The target was a TIGR03618 family F420-dependent PPOX class oxidoreductase from Actinomycetes.

Target sequence: MIIVGIAALNQHKAHRDGHESRRHAWTPERNEYMSMREAELEAFLAQTLPTPLGVIATLRRDGSPHAIPVWFRWDSGVVRLWTTDARVWVRNLLRDPRVSFSVQTFDAPYPAVMIRGRATVATADDAATVEEARAIARRYVAPEDVESYVARWSDLRSIVTIVPDRIVSWSAGG

Starting minibinder: MSKILKEVAKFFGLTLSPEDEEFINKKFARLVDPEAAAKLTPEELKHYERALAAPAIQIFLDEKEEKEEKEEEE

Computed backbone of the complex, before any changes:
Amino acid sequence: MIIVGIAALNQHKAHRDGHESRRHAWTPERNEYMSMREAELEAFLAQTLPTPLGVIATLRRDGSPHAIPVWFRWDSGVVRLWTTDARVWVRNLLRDPRVSFSVQTFDAPYPAVMIRGRATVATADDAATVEEARAIARRYVAPEDVESYVARWSDLRSIVTIVPDRIVSWSAGG
Amino acid sequence: MSKILKEVAKFFGLTLSPEDEEFINKKFARLVDPEAAAKLTPEELKHYERALAAPAIQIFLDEKEEKEEKEEEE
Repeated sequence: MIIVGIAALNQHKAHRDGHESRRHAWTPERNEYMSMREAELEAFLAQTLPTPLGVIATLRRDGSPHAIPVWFRWDSGVVRLWTTDARVWVRNLLRDPRVSFSVQTFDAPYPAVMIRGRATVATADDAATVEEARAIARRYVAPEDVESYVARWSDLRSIVTIVPDRIVSWSAGG
Repeated sequence: MSKILKEVAKFFGLTLSPEDEEFINKKFARLVDPEAAAKLTPEELKHYERALAAPAIQIFLDEKEEKEEKEEEE
């Protein structure tokens, strides 16, 4: 609440004195971005044809960021990635689970989602891991190629799960 | 290197030497199924190539990062 100020606030945002940071509504005369509503966010993260790529940012040993393009699937509030724990970015996550994950698009008007959270890595040679790999691959390759693609890359036995603690999104309101 | 693969690399801010382009292109070519690609419309092919560019670029970036890590250990 409260205070007012928070006060304190202060350094946090000064919403309370009428000087609010307002979202601008999109109109035909103004091409401004707006945050996505929950249903729009879910649809964007689940869309295919075209399927957006993700970028995961991990922390190197010295704390500097390392960013990598990845395939992803949004699954009931978490992000799933398919990989191997031999990748440097996965080793970064095993050391420090903090991540930033973005989903951006190649074409105007460039809707995007930014997720901050923590990642876990599960490596297993079992049917559940293969099925998650298939679920991810299904978003990016033709349906008839999914089984052969996953079989070809069977040494990729790790699933990374990102649990968000903050999501920011925007679109052109269209 | 295909037009779409160059587009994706540029989207991720990569400045690539000719050697880097050759590496990425070889990985990309091994990911593409030519029979599947041949059945696609131009728009579908664009999205297919964009999708497969990610693992090709990821492998390139991972190898570059691993090499830099080894040099720092020396």

All structures and binding effects here were computed, and only experiments could confirm them.

The first round put P55F, L61F and E65N into the binder's fourth helix, and predicted binding was far weaker. Pro55 had rested on the target's Trp71, and Phe55 reached Tyr149, Trp153 and Leu156 as well. But Phe61 only grazed the target's Ile68, where leucine had packed, and Asn65 kept His66 while losing glutamate's contact with Val88 and salt bridge to Arg60. The binder's Gln58 also lost its hydrogen bond to the Pro69 backbone. These losses probably outweighed the added aromatic packing.

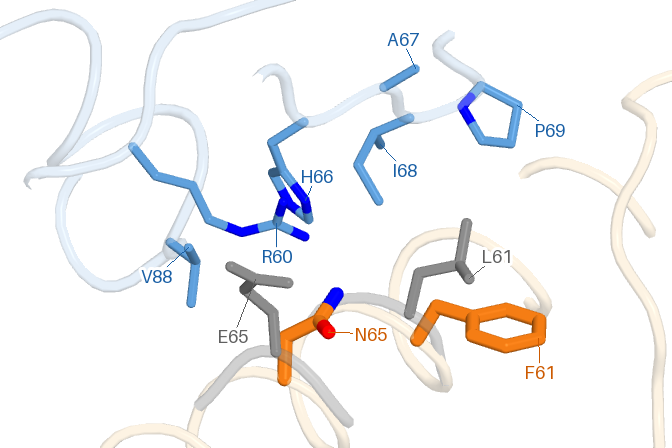
E65N and L61F near target Arg60, His66, Ile68 and Val88, with old side chains gray, new ones orange and target residues blue. These views use one predicted model apiece and draw its polar contacts as dashes; the text follows the consensus of the predictions, so the two can differ.

Round two, again from the starting design, combined A51I, D62G and E65M and was predicted to diminish binding sharply. Ala51 had sat against the target's Tyr140 with a backbone hydrogen bond to Trp71, while Asp62 had bonded to the Val88 backbone. The variant could not be placed reliably. Crowding by isoleucine, a helix loosened by glycine and the missing charge opposite Arg60 were all plausible causes.

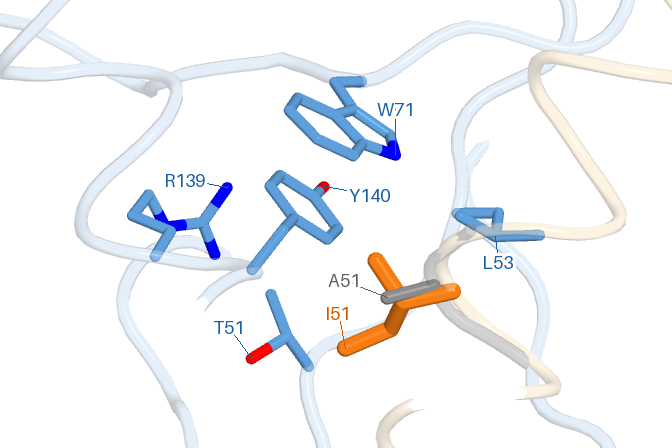
A51I laid onto the parent's pose, near target Leu53, Trp71 and Tyr140.

With R30K, L31Y and R50K, the predicted effect was strongly negative. In the binder's second helix, Arg30 had made a backbone hydrogen bond to the target's Arg152, and Leu31 had nestled against Tyr149 and Trp153. In the fourth, Arg50 had lain on the target's Phe106 and paired with Asp107. The swaps conserved charge, suggesting that shape mattered, but no dependable pose emerged to show where.

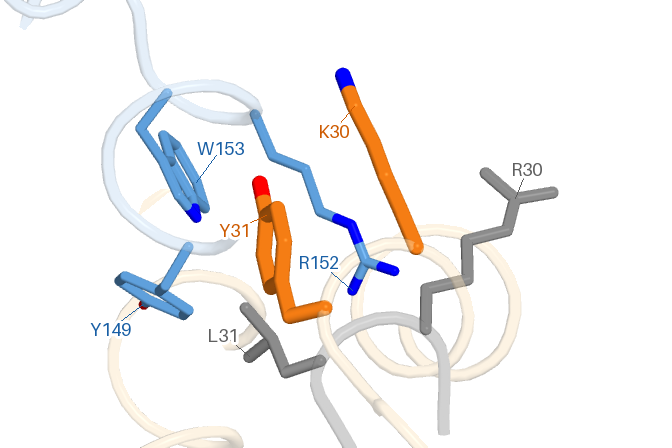
L31Y and R30K beside target Tyr149, Arg152 and Trp153.

R30M, A36K and E65R together made predicted binding much weaker. Ala36, in the third helix, had only brushed the target's Asp145, and the new contacts were uncertain. Arginine at 65 would have faced the target's Arg60, so attraction may have turned into repulsion, though that swap was not tested alone.

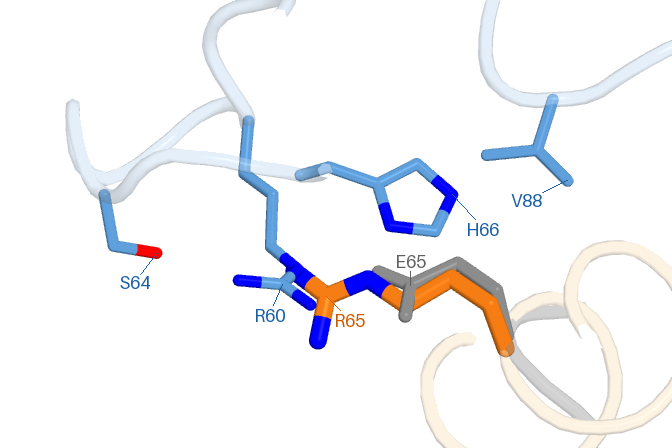
E65R laid onto the parent's pose, near target Arg60, His66 and Val88.

Round five tried Q58D alone, with a large negative predicted effect. The binder's Gln58 had packed against the target's Ile68 and Trp89 and hydrogen-bonded to Trp89 and the Pro69 backbone. Aspartate is shorter and cannot donate a hydrogen bond to a backbone carbonyl, which may explain why, in this sequence background, no convincing pose was found.

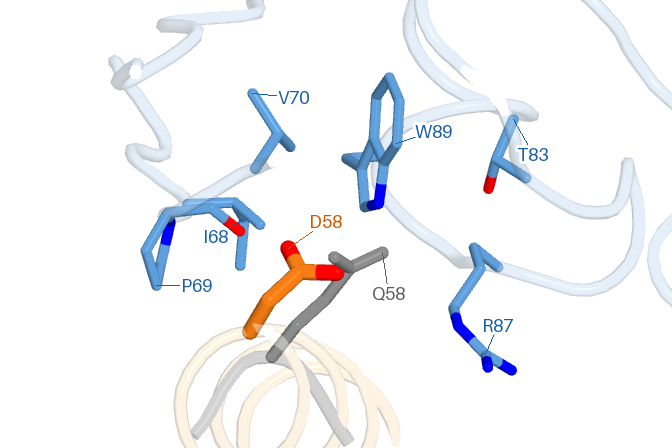
Q58D laid onto the parent's pose, among target Ile68, Pro69, Arg87 and Trp89.

F11Q, in the first helix, was predicted to diminish binding greatly. The phenyl ring had covered a target loop at Gln104, Thr105 and Phe106, whereas glutamine touched only Phe106 and Met1. Packing also thinned at the binder's Phe12, Gln58 and Glu65, and a new salt bridge from Asp62 to the target's Arg87 did not compensate. The loop apparently favored a broad nonpolar face over a flexible amide.

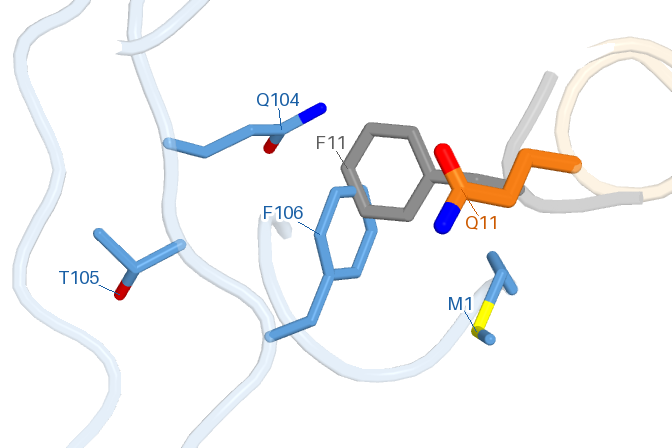
F11Q with target Met1, Gln104, Thr105 and Phe106.

Round seven brought F11S, D33E and Y48L, and predicted binding was far weaker. Serine removed the ring at 11, glutamate preserved a negative charge near the target's Asp145, and leucine replaced a fourth-helix tyrosine that had scarcely met the target's Tyr140. The modelled complex was too uncertain to interpret, but the previous round made the lost ring a likely contributor.

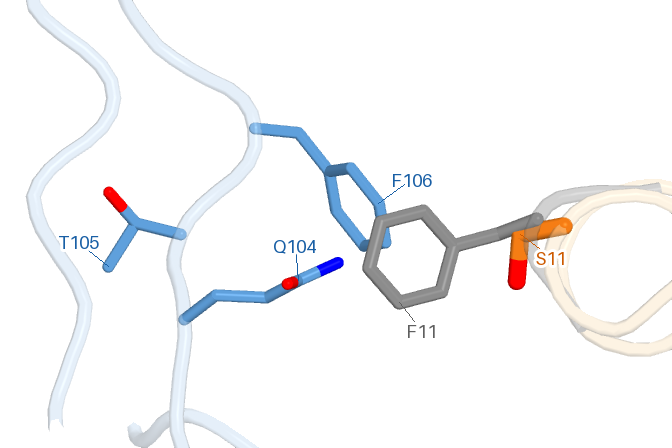
F11S beside target Gln104, Thr105 and Phe106.

For R30W, P55F and L61F, the predicted effect was heavily negative. The original residues had met the target's Arg152, Trp71 and Ile68, respectively, and their replacements could not be located with confidence. Both phenylalanines recurred from round one, now with Glu65 intact, hinting that this helix face tolerated bulk poorly, although the tryptophan could also have been responsible.

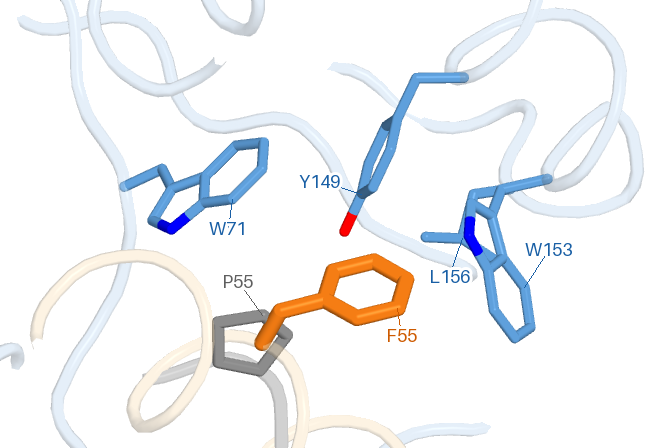
P55F with target Trp71, Tyr149, Trp153 and Leu156.

Pairing R30Q with A51I left predicted binding much weaker. No trustworthy pose showed what became of the backbone hydrogen bonds to the target's Arg152 and Trp71. As in round two, branched isoleucine may have been too large for alanine's place against the target's Tyr140, but neither round isolated it.

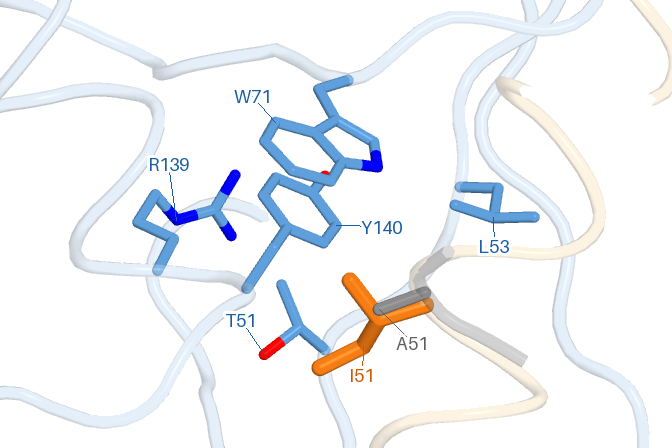
A51I laid onto the parent's pose, with target Trp71, Arg139 and Tyr140.

Round ten, F11Y with R50W, was predicted to diminish binding severely. Phe11 and Arg50 had both leaned on the target's Phe106, so the swaps enlarged neighbors of the same ring while removing the charge that paired with Asp107. Either change could have hurt, and the variant's placement remained unresolved.

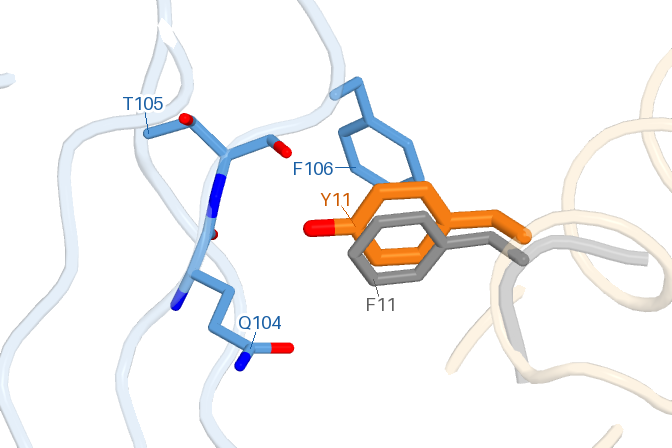
F11Y laid onto the parent's pose, beside target Gln104, Thr105 and Phe106.

D33N, in the loop after the second helix, was predicted to boost binding. The binder's Asp33 had sat close to the like-charged Asp145 of the target, whereas asparagine packed against that residue and hydrogen-bonded to it. A neutral amide of nearly the same size presumably relieved the repulsion while supplying a donor. This variant became the parent sequence.

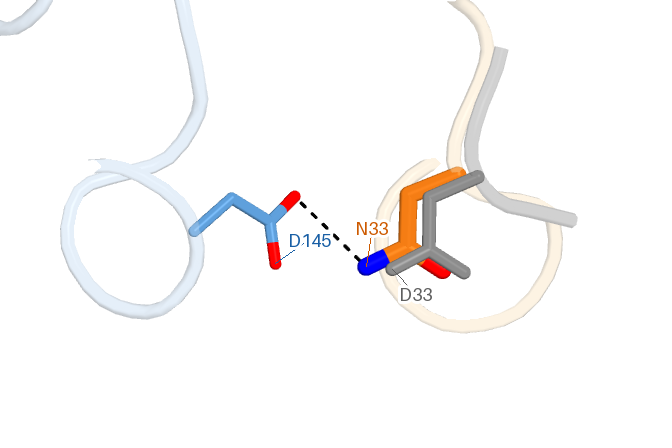
D33N beside target Asp145.

Adding I59D and E65Q made predicted binding far weaker than for the new parent sequence. Ile59 had hardly reached the target's Arg87; aspartate formed a salt bridge with it, and the binder's Gln58 gained a hydrogen bond there too. Gln65 still touched the target's Arg60 and Val88 but lost the salt bridge and the His66 contact. Every variant that replaced Glu65 had fared badly, suggesting that its charge mattered, though other swaps always came along.

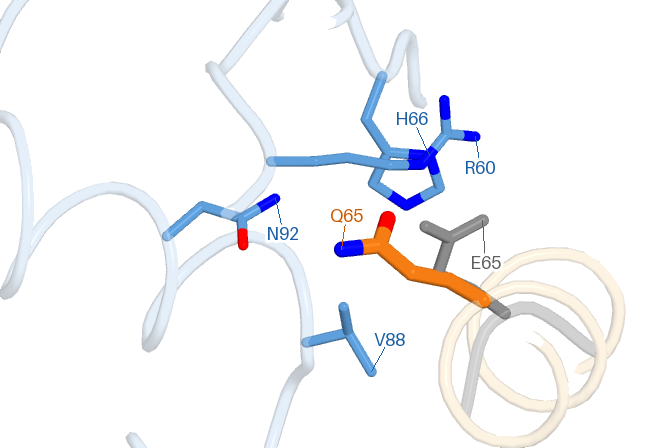
E65Q among target Arg60, His66, Val88 and Asn92.

Round thirteen introduced F12Y and A36T, and the predicted effect was positive. Ala36 had merely skimmed the target around Asp145, whereas threonine's hydroxyl allowed a hydrogen bond to that acid. In the first helix, Tyr12 kept phenylalanine's contacts with the target's Val55 and Pro69 but lost Leu53. The binder's Phe11 and Asp62 also stopped packing against Thr105 and Val88, respectively. The new hydrogen bond offered a reasonable explanation, though the swaps could not be separated. Both entered the parent sequence.

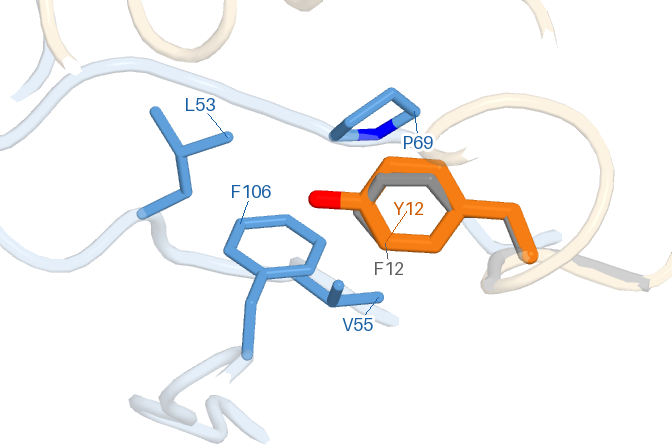
F12Y with target Leu53, Val55, Pro69 and Phe106.

With I24L, Q58D and E66K, predicted binding was stronger, and all three were carried forward. Position 24, in the second helix, made no lasting target contact before or after. Asp58 gave up glutamine's bond to the target's Pro69 backbone, kept the Ile68 contact and Trp89 hydrogen bond, and formed a salt bridge with Arg87. Further along the fourth helix, Lys66 traded glutamate's salt bridge with the target's Arg91 for a hydrogen bond to the Ala86 backbone and packing against Val88. The binder's Tyr12 also gained contact with Phe106, and Ala54 with Pro69 and Val70. Since Q58D alone had been so damaging in round five, its effect seemed to depend on the accompanying or earlier swaps.

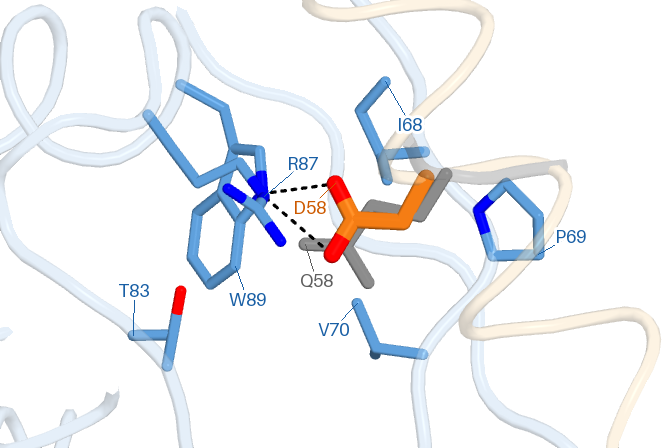
Q58D among target Ile68, Pro69, Arg87 and Trp89.

F60Y left predicted binding essentially unchanged. Neither ring at this fourth-helix position engaged the target consistently, so the added hydroxyl presumably had little to contribute, and the parent sequence was retained.

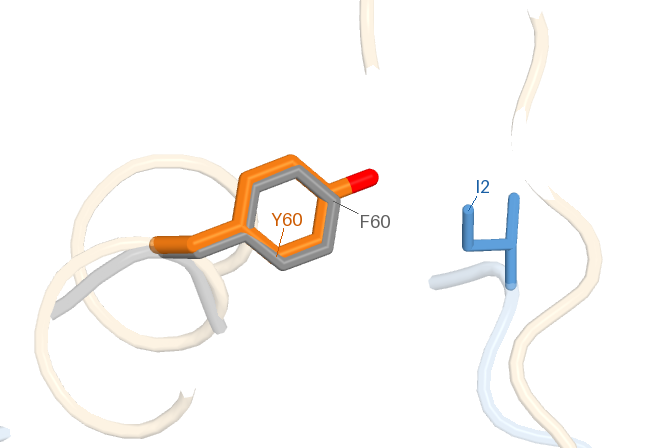
F60Y with target Ile2.

The best design was therefore that of round fourteen, carrying F12Y, I24L, D33N, A36T, Q58D and E66K. Its interface was modelled with confidence, and its predicted binding was far stronger than at the start.

Final sequence: MSKILKEVAKFYGLTLSPEDEEFLNKKFARLVNPETAAKLTPEELKHYERALAAPAIDIFLDEKEKKEEKEEEE

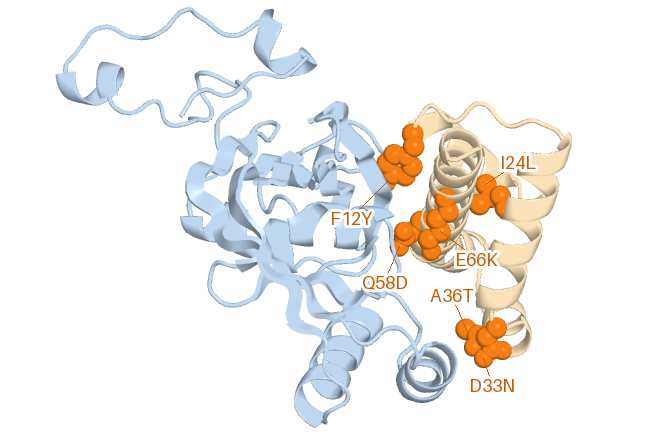
The whole final complex, with the target pale blue, the binder pale orange and side chains that differ from the start as orange spheres.

Overall, the predictions favored a closely fitting, nonpolar face on the binder's fourth helix, with Ala51, Leu52, Ala54, Pro55, Ile57 and Leu61 along the target strand from Ile68 to Trp71. Around it, Val8, aromatic residues at 11 and 12, and Arg50 gathered at the target's Phe106, while Leu31 met Tyr149 and Trp153. They also favored complementary charges, with the binder's Arg50 opposite Asp107 and acids at 65 and 69 opposite Arg60 and Arg91. Small neutral hydrogen-bond donors suited the target's Asp145, clearly at binder position 33 and probably at 36. Position 58 appeared to need an acceptor for the target's Trp89, with aspartate favored only in the later background that included Lys66.

The predictions argued against an acid beside the target's Asp145 and against a polar replacement for the binder's Phe11. Less directly, because the evidence came from combined swaps, they also disfavored extra bulk at 51, 55 and 61 and the replacement of Arg30, Arg50 or Glu65.